# Designing a minibinder for a Streptomyces acyl carrier protein

Target, acyl carrier protein from Streptomyces: MTNHPHGQSPVAEGDVVAHLGRLLAEMLELEPELIDPDLPLSAYGIDSMTSTRLTEVLERRYEVSLRPGLLFDRPSIAEVAQEVMALLAPAPGTAAG

Starting minibinder: MSKKEAKEVKKIFAILKVLLKRYLKKEDRKSKRYKRIKKFLKFVENADPKDPEEIRELLVALRQLVNYSPFMRDLYDWAERKLGRFLEANN

Folding the sequences together gives this model.
Amino acid sequence: MTNHPHGQSPVAEGDVVAHLGRLLAEMLELEPELIDPDLPLSAYGIDSMTSTRLTEVLERRYEVSLRPGLLFDRPSIAEVAQEVMALLAPAPGTAAG
Amino acid sequence: MSKKEAKEVKKIFAILKVLLKRYLKKEDRKSKRYKRIKKFLKFVENADPKDPEEIRELLVALRQLVNYSPFMRDLYDWAERKLGRFLEANN
């Protein structure tokens, strides 16, 4: 039961959460343990420019396109990570092109 | 209340304190909002994380602040979800 397909999902949701948490902690100059993945990003008092930059970093790092309305839903780090993971999942019919 | 639960509550209080301090740095020190949030921060700093009654009082006090800004409403909604399970009085 330890055998999993290799190379299909090199990115784990926890890795995205940890990455986002470190970025947010660095931007806010906070200790990483003070970042709660369930707290909405808006509660950290980041402005729209900072939120946009954070989104752009994720889009570049994971090569995904986050939906434009994501920020209007006031997501937490965990919710953003889930969105990234959904976009990284193989789409049905990927081989059909 | 268990030792693990008290540690979790203490972490939630630490996050509240840090976020409130950061918010207050950007708020006008003469505003009513500043004075009310500062008073709440003092309450959090003195609250006993092992006492469900003080956790409840903290949530009630935070709820009184939700209409001051979207920040306070988001903070309350999060804190209520994280702390609500540690309240032992259900009546």

All structures and changes in binding described here come from computation, not from measurement.

## Around the target's Leu34 and Asp36

What happens with Trp78Phe? The binder's Trp78, on helix 4, lies against the target's Asp36, Asp38 and Leu39 and donates a hydrogen bond to Asp36.

The candidate is expected to be a weaker binder than the starting design. Phenylalanine still meets Asp36 and Leu39, but the hydrogen bond and the Asp38 contact disappear. Tryptophan's broader ring and its NH group probably both matter.

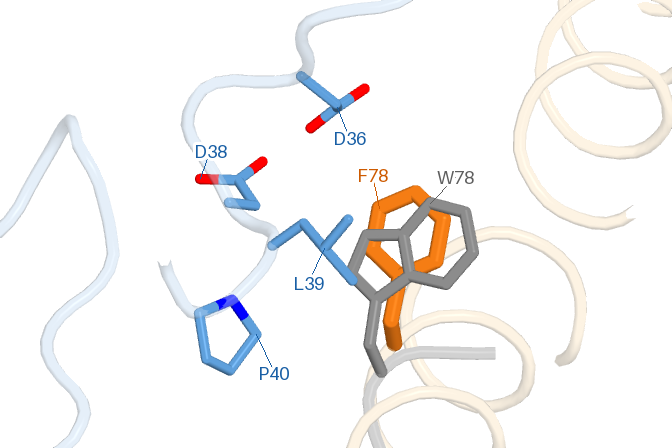
Trp78Phe beside target Asp36, Asp38, Leu39 and Pro40, with the old side chain gray, the new one orange and target residues blue. These views use one predicted model apiece and draw its polar contacts as dashes; the text follows the consensus of the predictions, so the two can differ.

How does Ala14Leu fare, on binder helix 1, where alanine only grazes the target's Leu34?

It comes out about level in the prediction, and alanine stays. Leucine does settle against Leu34, so a fuller nonpolar contact does not automatically bring a gain.

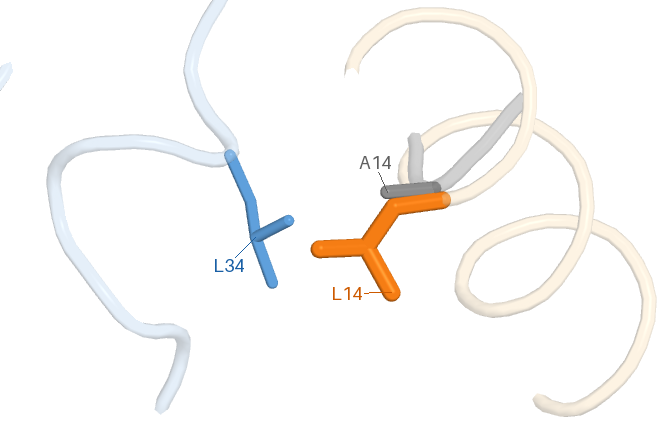
Ala14Leu beside target Leu34.

What does Lys4Ala do, replacing a helix 1 lysine that has no lasting contact with the target?

Predicted binding is essentially unchanged, and the mutation is not kept. Alanine makes no lasting contact either, which suggests that this position lies outside the interface.

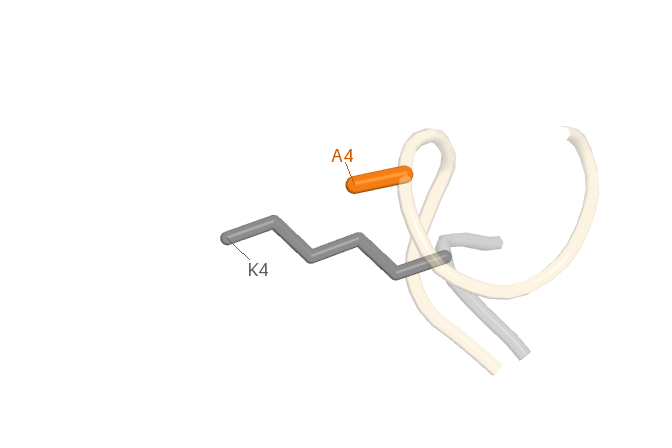
Lys4Ala, with no target residue near enough to show.

What about Ile15Ser, where the binder's helix 1 isoleucine rests against the target's Leu34?

This candidate is a far poorer predicted binder and cannot be placed on the target with confidence. There are no reliable new contacts to inspect, but small, polar serine probably removes a hydrophobic contact that helps seat the helix.

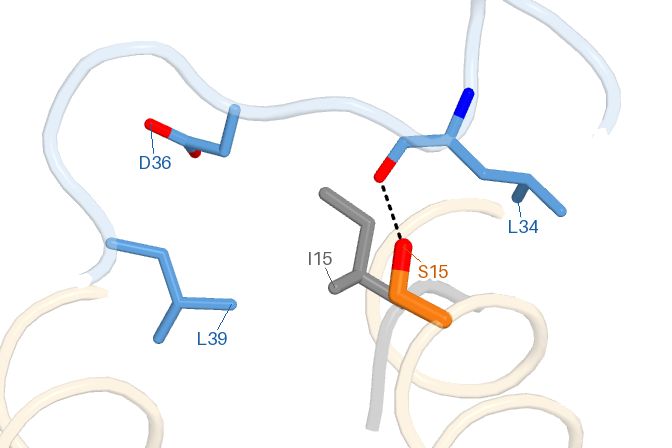
Ile15Ser with target Leu34, Asp36 and Leu39.

## At the target's Leu28

How does the design respond to Arg22Gly? The binder's Arg22, on helix 1, lies along the target's Leu28 and hydrogen-bonds to its backbone.

The mutation is predicted to weaken binding. Glycine keeps neither contact, and its flexibility may also make the helix less stable.

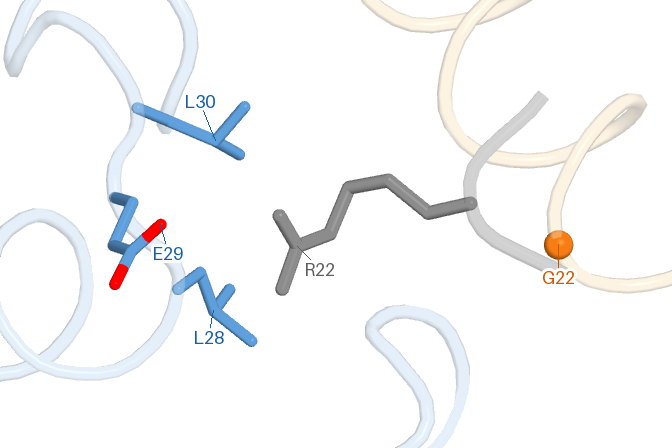
Arg22Gly with target Leu28, Glu29 and Leu30.

What if Arg22Val puts a short, branched side chain in place of that arginine beside the target's Leu28?

The candidate comes out behind in the prediction. Valine still touches Leu28, but its side chain cannot donate a hydrogen bond. Nonpolar contact alone seems insufficient to replace arginine.

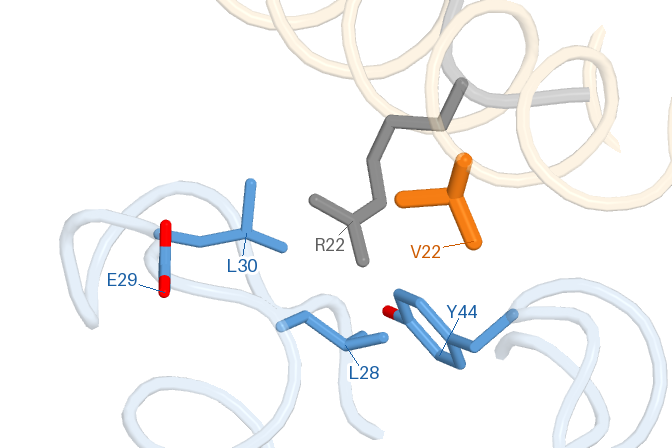
Arg22Val with target Leu28, Glu29, Leu30 and Tyr44.

How does Arg22Phe compare, trading the same Leu28-contacting arginine for an aromatic ring?

It is a poorer predicted binder, so Arg22 stays. The ring finds no stable contact with the target, suggesting that bulk does not substitute for a flexible chain with a hydrogen-bonding tip.

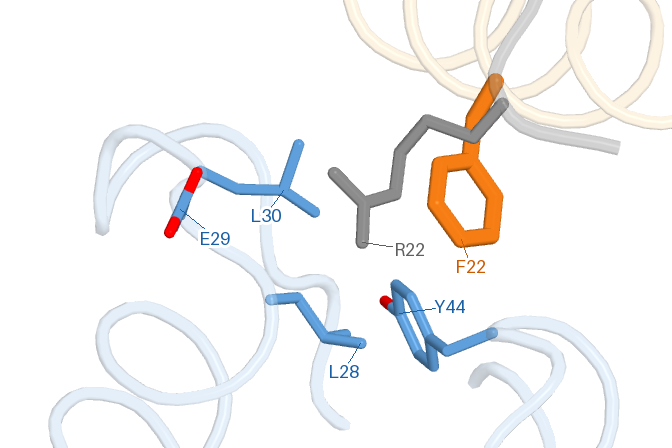
Arg22Phe with target Leu28, Glu29, Leu30 and Tyr44.

## Along the target's Glu33 to Leu39

What follows from Ile15Pro, which replaces the binder isoleucine that sits against the target's Leu34?

Binding is predicted to weaken, and the starting sequence remains the best design so far. Proline only brushes Leu34 and may also strain helix 1. Together with the serine result, this points to a need for a substantial hydrophobic side chain here.

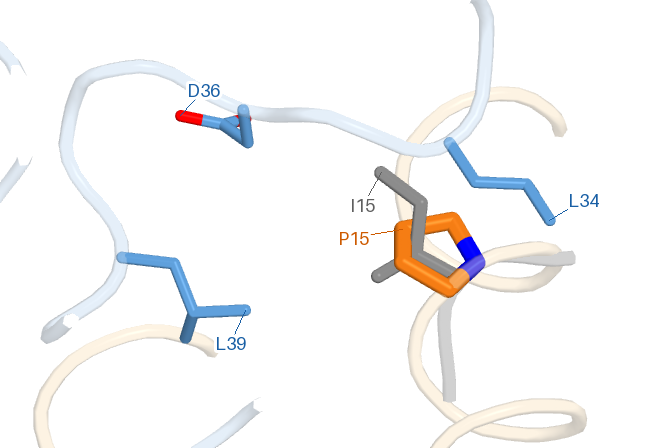
Ile15Pro with target Leu34, Asp36 and Leu39.

Does Lys11Arg make a difference, given that this helix 1 lysine has only a glancing contact with the target's Glu33?

The candidate is expected to be a stronger binder and becomes the best design so far. Arg11 hydrogen-bonds to the backbone of Glu33 and forms a salt bridge with the target's Asp36. The charge is unchanged, so arginine's reach and its broad, donor-rich tip are the likely advantage. The binder's Glu8 now also sits near Asp36, a pairing of like charges that is apparently tolerated.

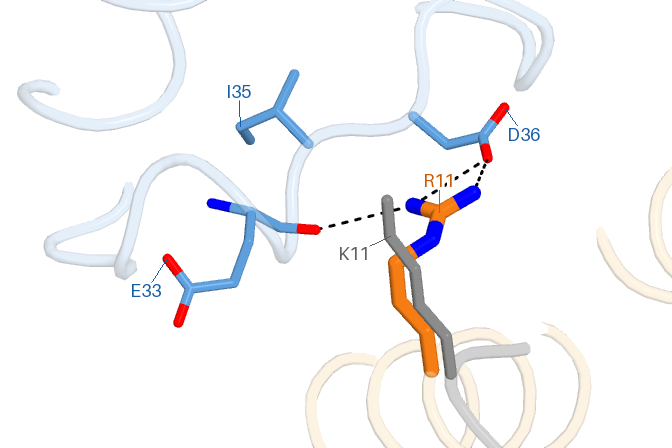
Lys11Arg with target Glu33, Ile35 and Asp36.

With Arg11 in place, what does Trp78Arg do? The binder's tryptophan hydrogen-bonds to the target's Asp36 and covers Asp36, Asp38 and Leu39.

The candidate comes out far behind in the prediction, with no reliable placement on the target. A positive charge might seem suited to these aspartates, but both substitutions at position 78 suggest that the site favors a large, flat ring carrying a hydrogen bond donor.

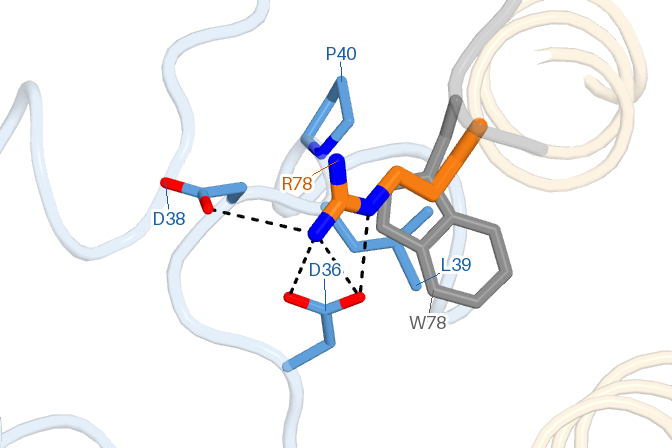
Trp78Arg with target Asp36, Asp38, Leu39 and Pro40.

## Polar contacts on binder helices 1 and 4

Where does Arg22Ile leave the design? In the best design so far, Arg22 contacts the target's Leu28 and Leu30 and hydrogen-bonds to the Leu28 backbone.

The result is expected to be a weaker binder. Isoleucine gives up those contacts and merely skims the target's Tyr44 and Gly45. The binder's Glu8 is no longer close to the target's Asp36, but any relief seems too small to compensate. Every replacement tried at position 22 lacks the backbone hydrogen bond, making its loss a plausible common cause.

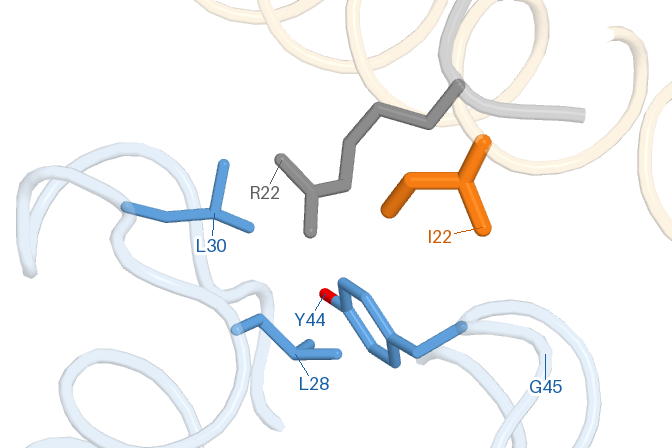
Arg22Ile with target Leu28, Leu30, Tyr44 and Gly45.

What is the effect of Asp74Asn on helix 4? The binder's aspartate rests on the target's Pro40, hydrogen-bonds to its Ser42 and forms a salt bridge with its Arg74.

The mutation is predicted to weaken binding and is dropped. Asparagine retains only the Pro40 contact. Because the two side chains are nearly the same size, the negative charge and its polar interactions are probably what count.

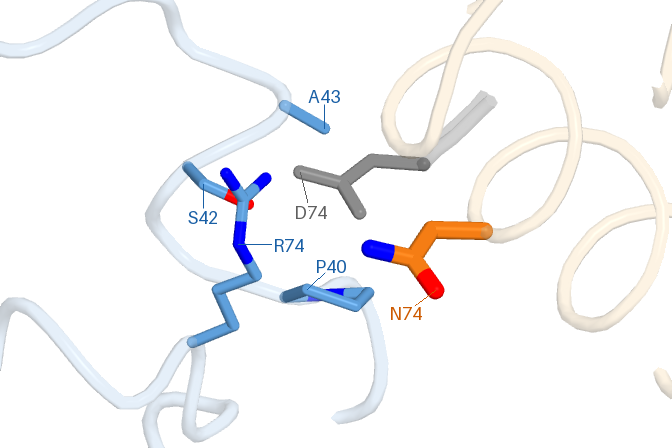
Binder Asp74Asn with target Pro40, Ser42, Ala43 and Arg74.

How does Arg11Asn fare, replacing the binder arginine that links to the target's Glu33 backbone and Asp36 side chain?

It is a poorer predicted binder, and Arg11 is retained. Shorter, neutral asparagine scarcely reaches Glu33 and loses the salt bridge. The binder's Arg81 gains a hydrogen bond to the backbone of the target's Asp38, but this apparently does not make up the difference.

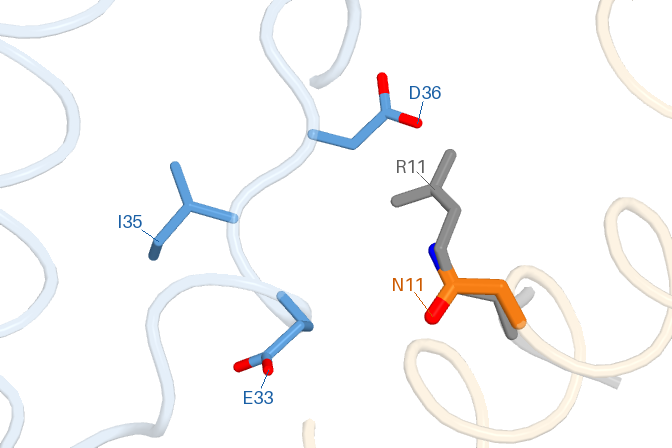
Arg11Asn with target Glu33, Ile35 and Asp36.

## Around the target's Ser42, Ala43 and Arg74

What comes of Pro70Ile, at a helix 4 proline with no persistent target contact?

The candidate comes out ahead in the prediction, so Ile70 joins Arg11 in the best design so far. Isoleucine lies against the target's Arg74. Although arginine is charged, its hydrocarbon stem offers nonpolar surface, and this added contact may explain the gain.

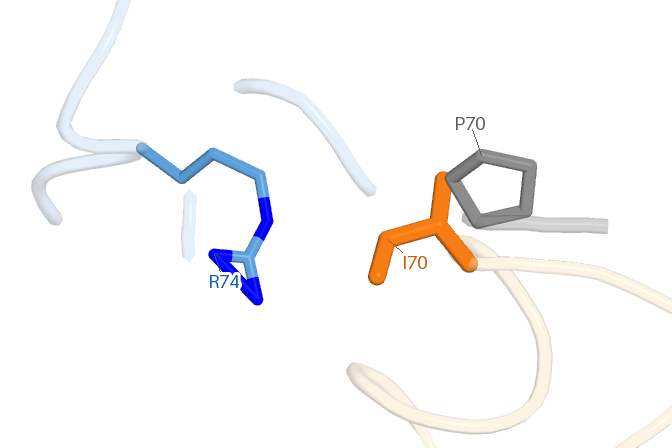
Pro70Ile beside target Arg74.

What does Phe71Pro do at the next binder position, where phenylalanine leans on the target's Ala43?

It is predicted to strengthen binding and is carried forward. Pro71 sits against the target's Ser42, while the binder's Tyr23, on helix 1, gains a hydrogen bond to the Ala43 backbone. Removing the bulky ring may let Tyr23 approach. Proline often disrupts helices, but its effect depends on where it sits.

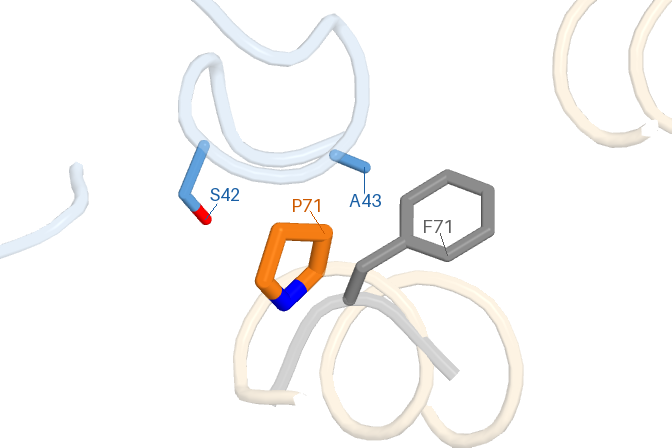
Phe71Pro with target Ser42 and Ala43.

Does Leu16Ile matter, at a helix 1 leucine that makes no sustained contact with the target?

The prediction is about the same as for the best design so far, so leucine stays. Isoleucine does not engage the target either. The binder's Leu19 and Pro71 pick up contacts with the target's Ala43, without an evident benefit.

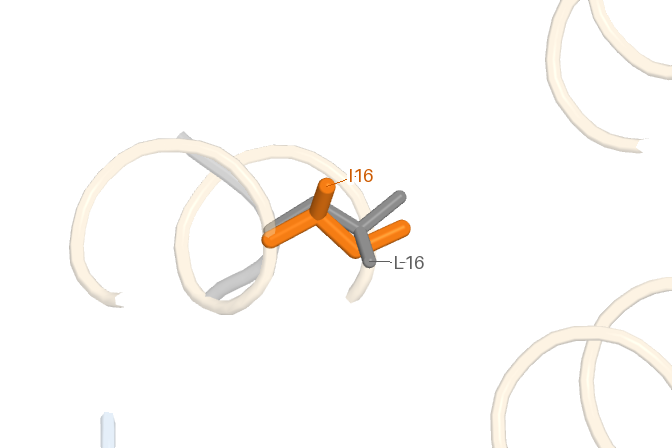
Leu16Ile, with no target residue close enough to appear.

What happens with Tyr23Glu, where the binder's tyrosine hydrogen-bonds to the backbone of the target's Ala43?

The candidate is expected to be a weaker binder and is set aside. Glutamate makes no stable target contact, plausibly because it is shorter and, when charged, has no side-chain donor. Binder Val18 also loses contact with target Leu34, and binder Pro71 with target Ser42, while binder Leu75 meets Ala43. Tyr23 may therefore help position both helices.

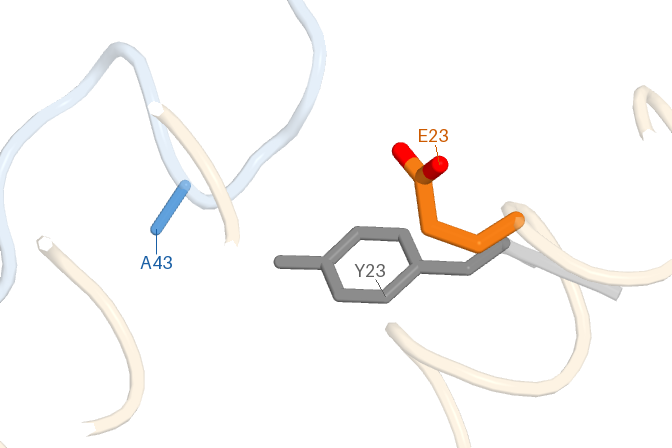
Tyr23Glu beside target Ala43.

What about Asp74Arg? The binder's aspartate touches the target's Pro40 and Arg74, forms a salt bridge with that arginine and hydrogen-bonds to the target's Ser42.

The mutation is predicted to weaken binding greatly and is not kept. The new arginine still touches Pro40 and the target's Arg74, but both polar links vanish and two positive charges now sit close together. The binder's Ile70 also loses its contact with the target's Arg74. Repulsion probably explains why reversing the charge costs more than neutralizing it with asparagine.

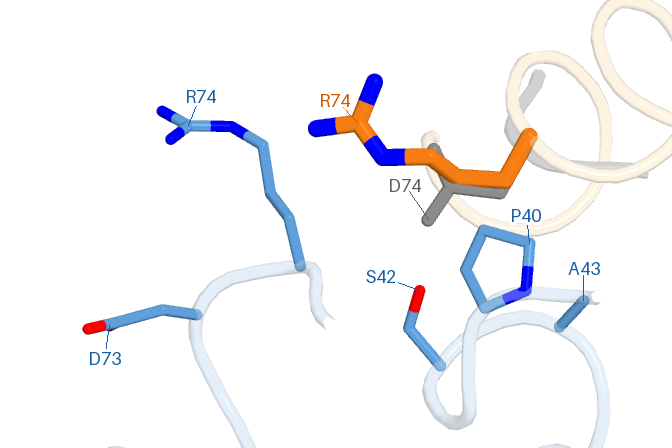
Binder Asp74Arg with target Pro40, Ser42, Ala43, Asp73 and Arg74.

## The interface as a whole

The best design overall carries Lys11Arg, Pro70Ile and Phe71Pro. It is a far better predicted binder than the starting design, and its interface is modelled with confidence.

Final minibinder: MSKKEAKEVKRIFAILKVLLKRYLKKEDRKSKRYKRIKKFLKFVENADPKDPEEIRELLVALRQLVNYSIPMRDLYDWAERKLGRFLEANN

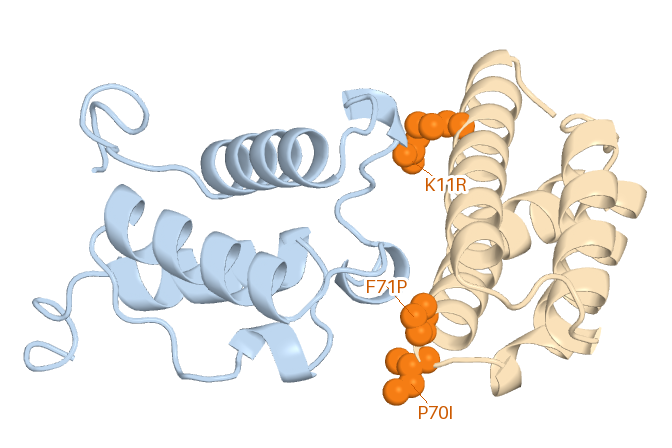
The final complex, with the target pale blue, the binder pale orange and the side chains that differ from the start as orange spheres.

On binder helix 1, the predictions favor a hydrophobic middle flanked by long hydrogen bond donors. Ile15 and Val18 meet the target's Leu34, and Leu19 meets its Tyr44, although only Ile15 is tested by mutation. Arginine is favored at position 11, for the target's Asp36, and at position 22, for its Leu28 backbone. Tyrosine at position 23 reaches the target's Ala43 backbone.

On binder helix 4, they favor isoleucine at position 70 against the target's Arg74, compact proline at 71 against its Ser42, and negatively charged aspartate at 74 to engage both. Tryptophan at 78 supplies a broad ring and a donor for the target's loop around Asp36. The binder's Lys82, also untested, forms salt bridges with Asp36 and Asp38 in that loop.

The predictions argue most strongly against small, polar serine at binder position 15 and arginine at 74 or 78. They also disfavor giving up the polar contacts at 11, 22, 23, 74 or 78, and show no clear gain from the mutations at 4, 14 and 16. Charge is best matched locally, with positive groups near the target's aspartates, so long as Trp78 stays, and a negative one facing the target's Arg74.